Substitutions in a nanobody against enamine deaminase RidA

The target is enamine deaminase RidA: MPGIVPSETGFSHVVRAGGFLFLTSQLSADLSTGRIIGGDIMTQARQALENVKFLLASCGATMDDIVKVNIYLRNTSDRQKVNQVYREYFTKGQEPAKVTVQATSPIDGIDLEVEVTAALPS

The starting nanobody, numbered sequentially along its chain: QVQLVESGGGLVQAGGSLRLSCVVSGSVSNIYAMGWYRQAPGKQRELVAAIFSSGGTLYVDSVKGRFTISKDNAKKTVYLQMNSLKPEDTADYFCNLLLRGRGNSQVWGQGTQVTVSS

In silico complex, binder last:
């Protein structure tokens, strides 16, 4: 699957391999321009998850195809707010495997990154 | 409630042009992006171009410089201007609305066929 948004750093937003889609981590940025949007943690979580939804759709997949989510949080105190937003994007009882850990994004103003792996529809 | 109706497909010779239209009927809010996708026989449906609610656009590499996505909010219509068409552009073209928020918030049209002859 070729890149949907060209990467200036030599990586793709989505890679298809072995029946899976691997997405680069998503964060609070405008996919069309690369501009950092930022915002409070709930705004950042919504933007990141909307970016995930768009990238999956661009490859013929949906949020229901996600099998794994890694969430990287700058501030562990934000976990419950992020979980509140996160639950809005998944069907209860059908959530993917999920990992949340503390990590600092290299990008100023970014407090959250979301990495997903999806299984392609058969 | 919300429906997408594509039009403008057809048969065209290589090097030619077509303009696809997608009319949105019904009430819709919270649009994140509108897009054109295509599906050739035996292949998966893939994005061609998108226009975000912010006004920004995205194109896949194979169509950059040849295709232009635009919208007319008053007419609730999204367009795809396709120039310098190639046989590999032959596919069913689908309009899509991607809605913000809950789950899999997408609306699809039924598609319009584009055939580019050599």
């Amino acid at each position: 699957m070729p890149g949907i948004v060209p990467s200036e750093t030599g990586f793709s937003h989505v890679v298809r391999a072995g029946g899976f889609l691997f997405l680069t981590s998503q964060l609070s940025a405008d996919l069309s321009t690369g501009r950092i949007i930022g915002g409070d943690i709930m705004t950042q979580a919504r933007q990141a998850l909307e970016n995930v939804k768009f990238l999956l759709a661009s490859c013929g997949a949906t949020m229901d195809d996600i099998v794994k989510v890694n969430i990287y949080l700058r501030n562990t105190s934000d976990r419950q707010k992020v979980n509140q937003v996160y639950r809005e994007y998944f069907t209860k009882g059908q959530e993917p495997a999920k990992v949340t850990v503390q990590a600092t994004s290299p990008i100023d103003g970014i407090d959250l990154e979301v990495e997903v792996t999806a299984a392609l529809p058969s | 409630q919300v429906q997408l109706v594509e039009s403008g497909g057809g048969l065209v010779q290589a090097g030619g042009s077509l303009r696809l239209s997608c009319v949105v009927s019904g009430s819709v809010s919270n649009i994140y992006a509108m897009g054109w996708y295509r599906q050739a026989p035996g292949k998966q449906r893939e994005l061609v171009a998108a226009i975000f609610s912010s006004g920004g656009t995205l194109y896949v590499d194979s169509v950059k410089g040849r295709f232009t996505i635009s919208k007319d909010n008053a007419k609730k219509t999204v367009y795809l201007q396709m120039n310098s068409l190639k046989p590999e552009d032959t596919a069913d073209y689908f309009c899509n609305l991607l809605l913000r928020g809950r789950g899999n918030s997408q609306v699809w049209g039924q598609g319009t066929q584009v055939t580019v002859s050599s």

All structures and binding outcomes here are computational predictions, and none was measured.

Round 1 made S54T in the binder's CDR2 and R102L in CDR3. The serine had grazed target D30, and the arginine target K53 and E88. The variant ranked worse than the starting design, which remained the reference. L102 formed a backbone hydrogen bond with target E88, but binder F52 lost target L31, which may have cost more.

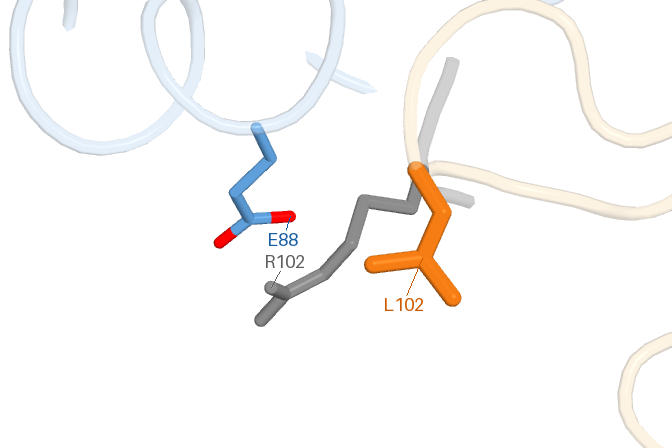
R102L beside target E88, with the old side chain gray, the new one orange and the target blue. These views use one predicted model apiece and draw its polar contacts as dashes; some don't hold up in repeat predictions, and the text doesn't count them.

Round 2 combined G56K, L58F and L99E. Binder G56 had brushed target S32, L58 had rested against target L31, S32 and F54, and the L99 backbone had hydrogen-bonded to target K53. This ranked far worse. No reliable pose emerged, so the contacts could not explain it.

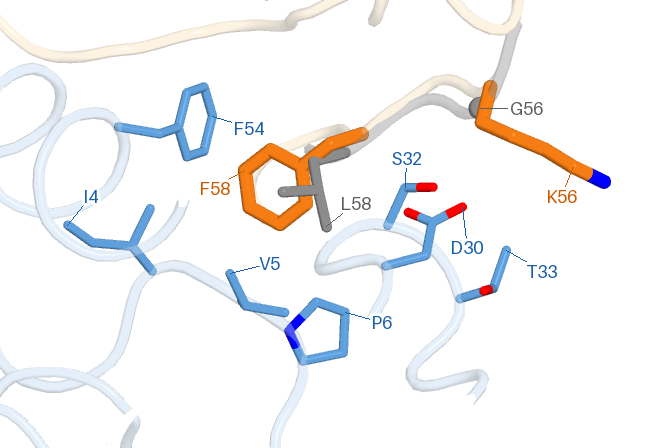
L58F and G56K with target I4, V5, P6, D30, S32, T33 and F54.

In round 3, L99R and S105D changed CDR3 near target K53, which L99 held through its backbone and S105 only skimmed. The ranking was essentially unchanged, and the reference stayed. D105 made a salt bridge with the lysine and R99 kept the backbone bond. Binder L47 and G103 lost backbone bonds to target S58 and E88, respectively, perhaps cancelling the gain.

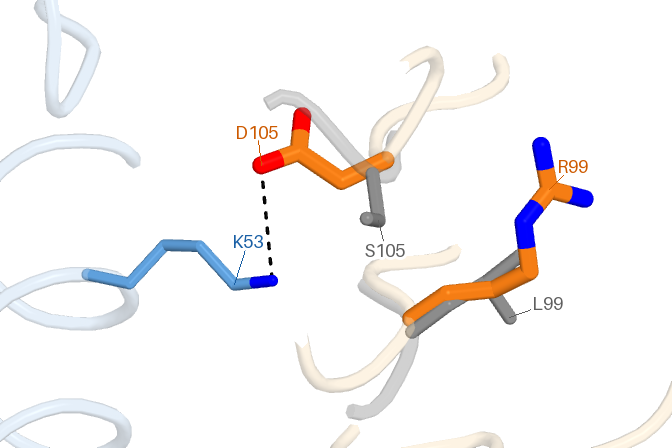
L99R and S105D around target K53.

Round 4 paired Y32R in CDR1 with S105Q. The tyrosine had lain against target E50 and F54 and hydrogen-bonded to N51, while the serine had grazed K53. The pair ranked worse. R32 gained a salt bridge with target E50 but left F54, and Q105 found no lasting partner. The same L47 and G103 bonds disappeared, and the new charge pair apparently did not cover the losses.

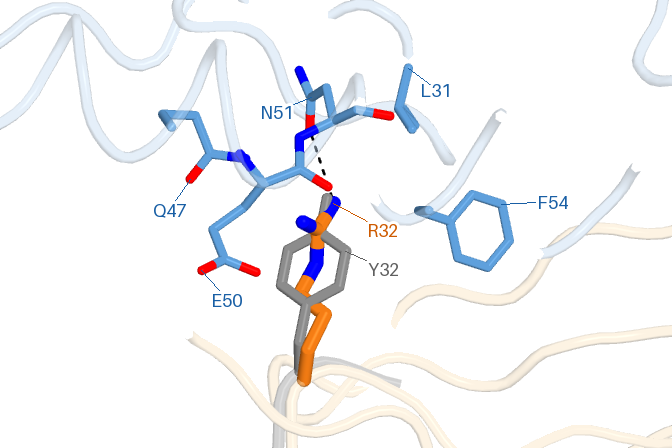
Y32R with target L31, Q47, E50, N51 and F54.

Round 5 tried S54L and G56K, whose original residues lightly touched target D30 and S32, respectively. The result ranked far worse. K56 reached target T33, but L54 made no stable contact and binder F52 lost target L31. Larger side chains may have unsettled this CDR2 turn.

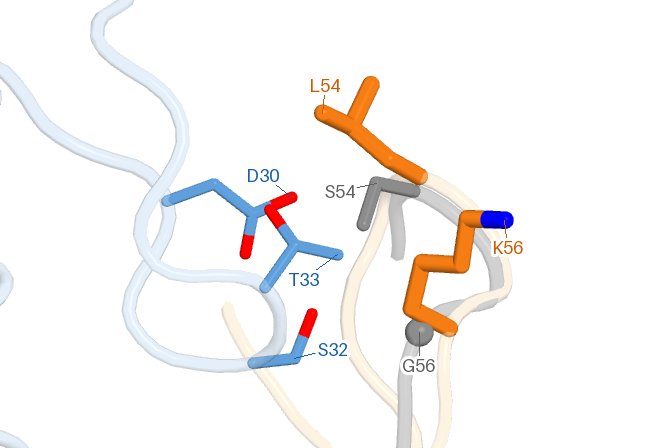
G56K and S54L near target D30, S32 and T33.

Y32H, L98M and R100K made up round 6. Binder Y32 had engaged target E50, N51 and F54, L98 had leaned on K53 and F54, and R100 on E50. Together they ranked worse. M98 and K100 kept their partners, but H32 retained only target F54, and binder G103 lost its backbone bonds to target K53 and E88. A looser grip on the E50 helix was a plausible cause.

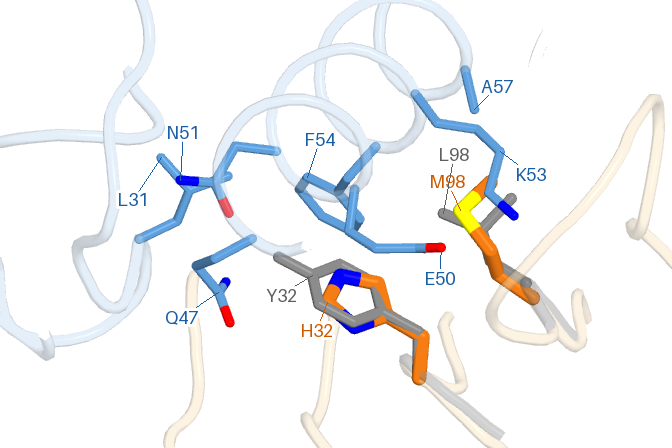
Y32H and L98M with target L31, Q47, E50, N51, K53, F54 and A57.

Round 7 introduced G56L, near target S32, and L98R, replacing the leucine against target K53 and F54. It ranked far worse, with no trustworthy pose. Arginine would put a positive charge beside a lysine and an aromatic ring, but the loss of G56 could equally have been responsible.

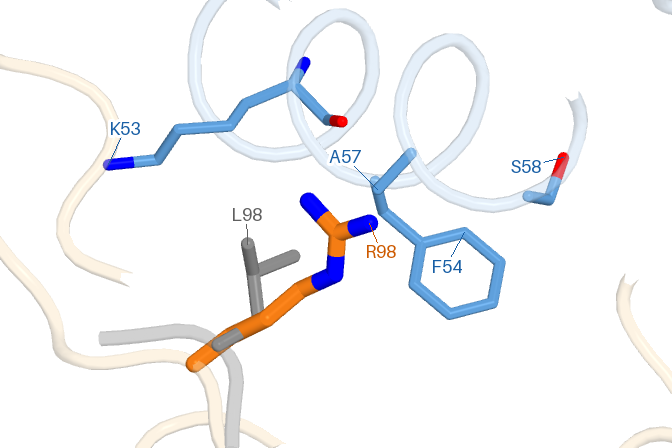
L98R laid onto the earlier design's pose, with target K53, F54, A57 and S58.

Round 8 brought L58I, Y59W and N104Y. Binder L58 had covered target L31, S32 and F54, Y59 had grazed I4, and N104 had touched T62 and hydrogen-bonded to D64 and the M63 backbone. The design ranked far worse. The model could not place it confidently, leaving the cause unresolved.

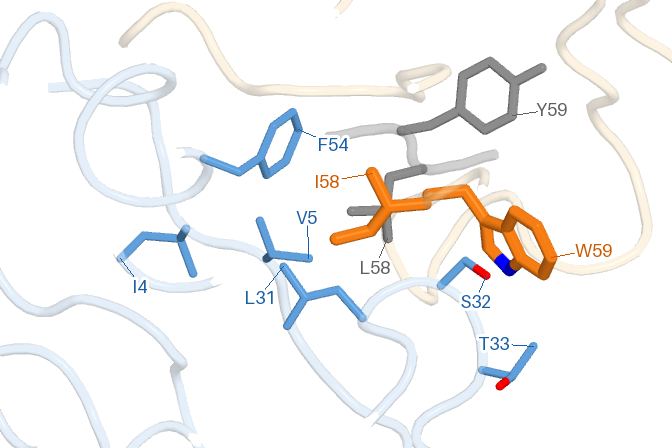
L58I and Y59W with target I4, V5, L31, S32, T33 and F54.

In round 9 the substitutions were L98V, G101R and G103S. The leucine had contacted target K53 and F54, and the glycines had made backbone bonds, G101 to target E50 and K53 and G103 to K53 and E88. This ranked worse. The shorter V98 no longer reached target F54, S103 moved against Y89, and R101 sat close to R46. Lost packing and charge repulsion probably both contributed.

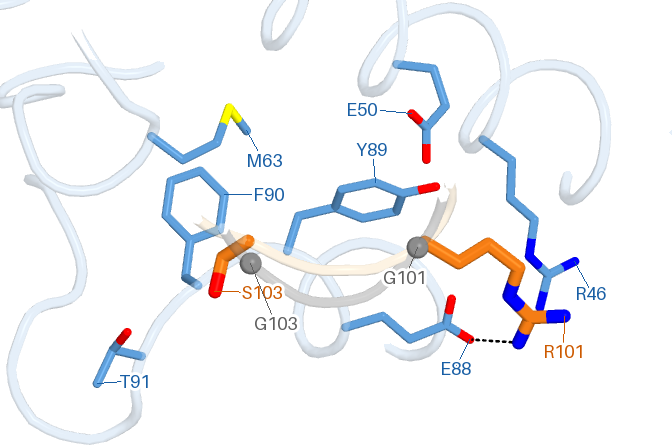
G101R and G103S with target R46, E50, M63, E88, Y89, F90 and T91.

Round 10 applied R100E, G101Y and Q106L. Binder R100 had lain along target E50, G101 had bonded to E50 and K53, and Q106 had skimmed A57 and T62. The variant ranked far worse and yielded no dependable pose. Glutamate beside target E50 could be repulsive and tyrosine could crowd the loop, though no contacts confirmed either idea.

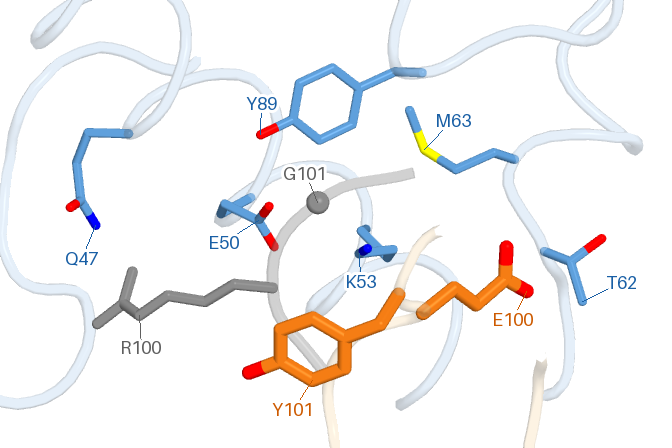
G101Y and R100E laid onto the earlier design's pose, with target Q47, E50, K53, T62, M63 and Y89.

Round 11 combined L58F, G103R and S105G. Binder L58 had sat on target L31, S32 and F54, the G103 backbone had bonded to K53 and E88, and S105 had brushed K53. This ranked better and became the reference. F58 shifted to target V5 and P6, and G105 had no persistent contact. R103 lay against target M63, Y89 and F90, with a salt bridge to D64 and a hydrogen bond to T91. The added contact may have helped, but no substitution could be credited alone. Since L58F was also in round 2, suspicion there shifted toward its companions.

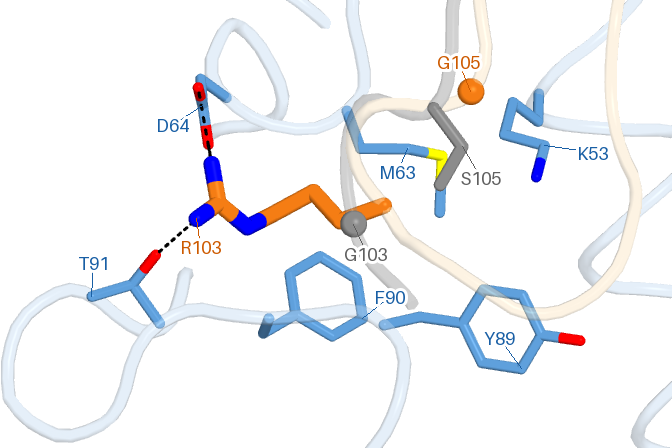
G103R and S105G with target K53, M63, D64, Y89, F90 and T91.

Round 12 made G56N, beside target S32, and R103N, replacing the arginine that spanned target M63, D64 and Y89 through T91. Against the new reference it ranked far worse. N103 kept those partners without the salt bridge, and N56 hydrogen-bonded to target D30 and S32. However, binder F52 lost target L31, and binder S54 lost a hydrogen bond it had been making to D30. Glycine tolerates backbone angles that other residues resist, and the turn may have depended on that.

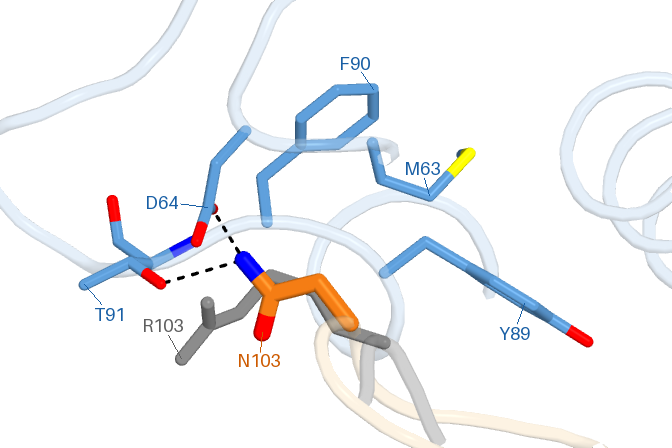
R103N with target M63, D64, Y89, F90 and T91.

L98Y, R102L and N104T followed in round 13. Binder L98 had touched target K53 and F54, the R102 backbone had bonded to K53, and N104 had grazed D64. They ranked far worse. L102 kept its bond and T104 had no firm partner. Y98 added target A57 and a bond to the K53 backbone, while binder A33 lost target F54 and binder Y37 lost A57. The larger ring may have displaced its neighbors.

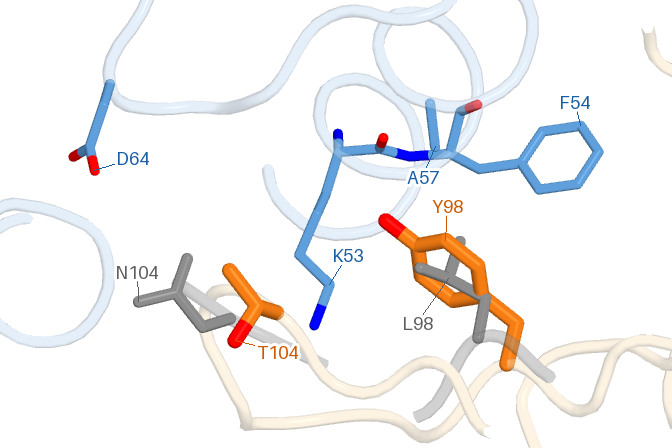
L98Y and N104T with target K53, F54, A57 and D64.

Round 14 tested Y32F, R100K and R103H. Binder Y32 had contacted target E50, N51 and F54, R100 had touched E50, and R103 had occupied the patch around D64. The design ranked about level with the reference, which was retained. F32 lost the bond to target N51, K100 stayed on E50, and H103 touched M63 and hydrogen-bonded to D64 and T91. Neither the tyrosine hydroxyl nor the salt bridge seemed essential.

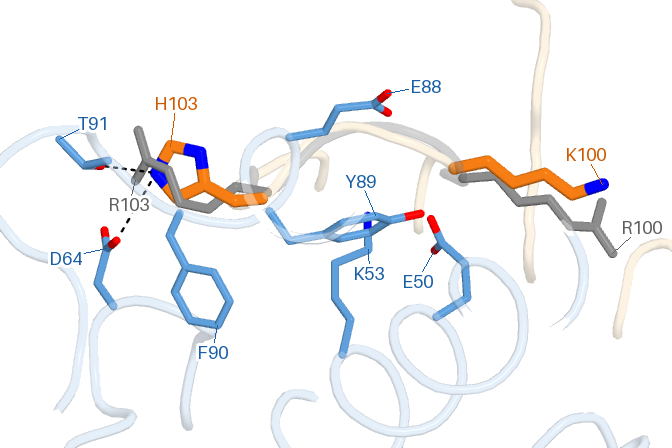
R103H and R100K with target E50, K53, D64, E88, Y89, F90 and T91.

Round 15 used F58V, L99F and R103A. Binder F58 had rested on target V5 and P6, the L99 backbone had bonded to K53, and R103 had reached the D64 patch. This one ranked worse. V58 moved to target S32 and F54, F99 kept its bond, and A103 held only Y89 and F90. Binder Y37 also lost its bond to the target A57 backbone, so several small losses may have added up.

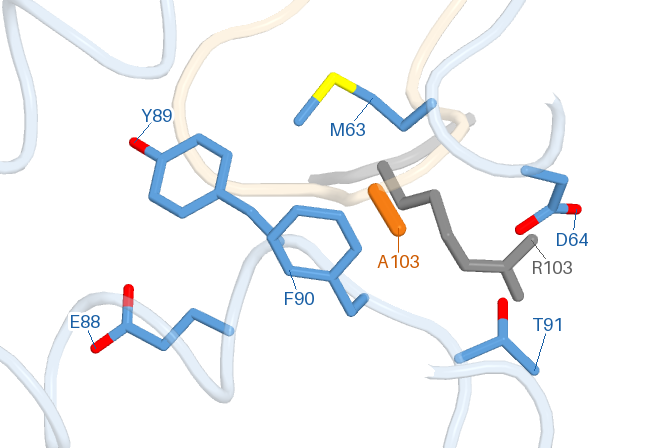
R103A with target M63, D64, E88, Y89, F90 and T91.

Round 16 joined I31V, at a CDR1 position without regular target contact, to G56S near target S32 and R103S at the D64 patch. The combination ranked far worse. V31 and S103 made no lasting contact. S56 bonded to target D30 and S32, but binder F52 and S54 lost their hold on target L31 and D30, as in round 12, and binder A33 left target F54. That again suggested a turn needing glycine.

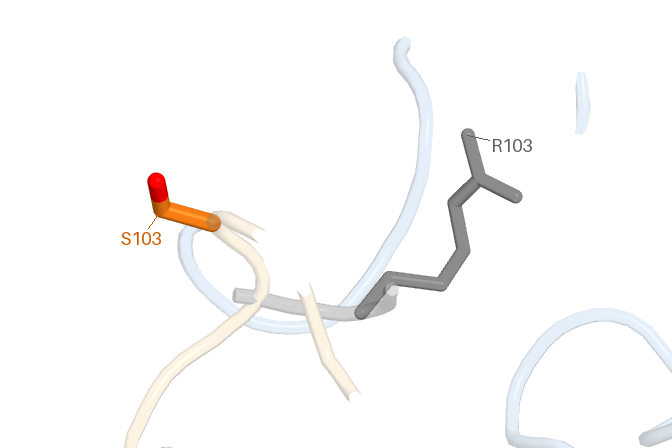
R103S, with the old binder laid onto the new pose and no target residue close enough to draw.

In round 17, Y32N replaced the tyrosine at target E50, N51 and F54, and R103G removed the arginine from the D64 patch. The pair ranked better and was carried forward. N32 hydrogen-bonded to both the side chain and backbone of target E50. The restored G103 regained its backbone bond to target K53, while binder L98 gained A57 and binder N104 regained T62. A compact polar residue and a flexible loop may have seated the binder better, though their effects were not separated.

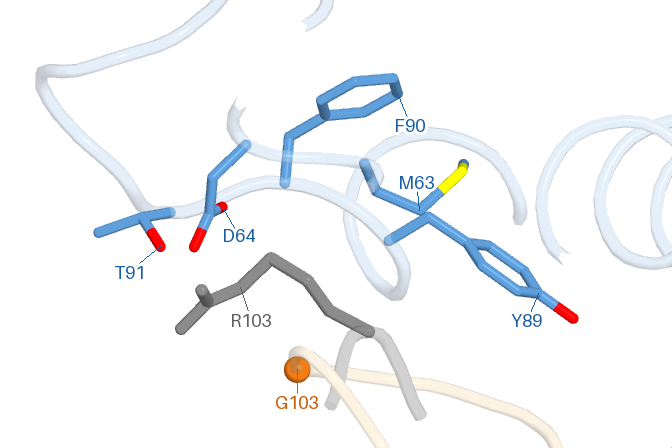
R103G with target M63, D64, Y89, F90 and T91.

Round 18 made A50M and L99M. Binder A50 had sat against target F54, and the L99 backbone had bonded to K53. The variant ranked far worse. Both methionines kept those contacts, which therefore did not explain the drop, although crowding at position 50 was possible.

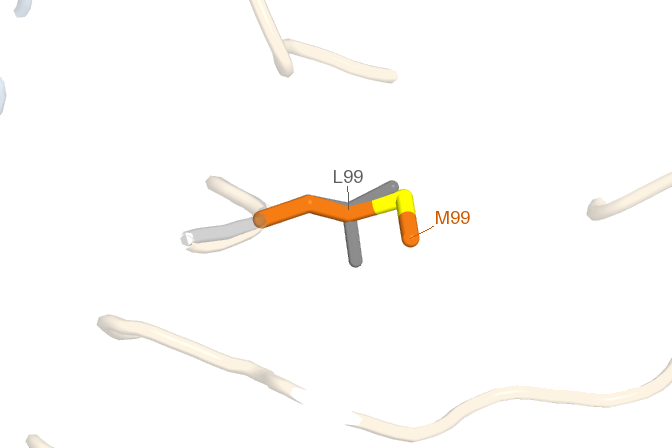
L99M, with no target residue close enough to draw.

The best design came from round 17. It carried Y32N, L58F and S105G, had a confidently predicted interface, and ranked far better than the start: QVQLVESGGGLVQAGGSLRLSCVVSGSVSNINAMGWYRQAPGKQRELVAAIFSSGGTFYVDSVKGRFTISKDNAKKTVYLQMNSLKPEDTADYFCNLLLRGRGNGQVWGQGTQVTVSS

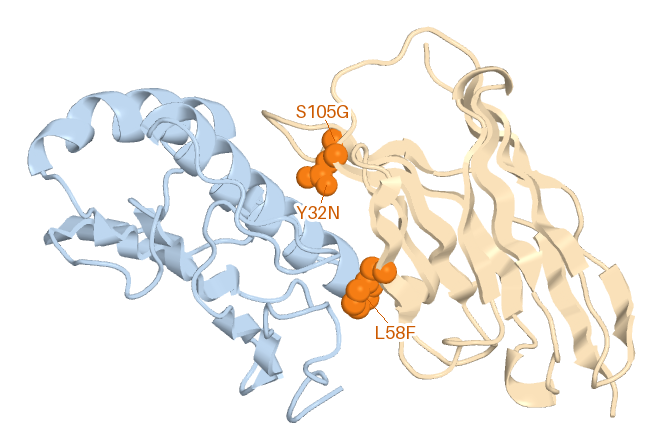
The final complex, target pale blue and binder pale orange, with side chains that differ from the start as orange spheres.

The predictions favored a binder built around the target helix bearing E50, K53, F54, A57 and S58. Target F54 was enclosed by the binder's small A33 and A50 and hydrophobic F52 and L98, with framework Y37 and L47 covering the helix end. Target E50 suited a compact hydrogen-bonding residue at binder position 32 and arginine, or possibly lysine, at 100. Target K53 was held by the backbone of binder L99, G101 and G103, which argued for keeping those glycines. In CDR2, the predictions favored F52 against target L31 and S32, serine at 54 beside D30, and glycine at 56. Binder F58 and G105 were retained but had no steady contact in the final model.

The predictions argued against replacing binder G56 or L98, enlarging A50, or putting like charges near target R46 or E50, although each of these changes was tested only alongside others. Added salt bridges and hydrogen bonds tended not to improve predicted binding when existing packing or backbone bonds were lost with them.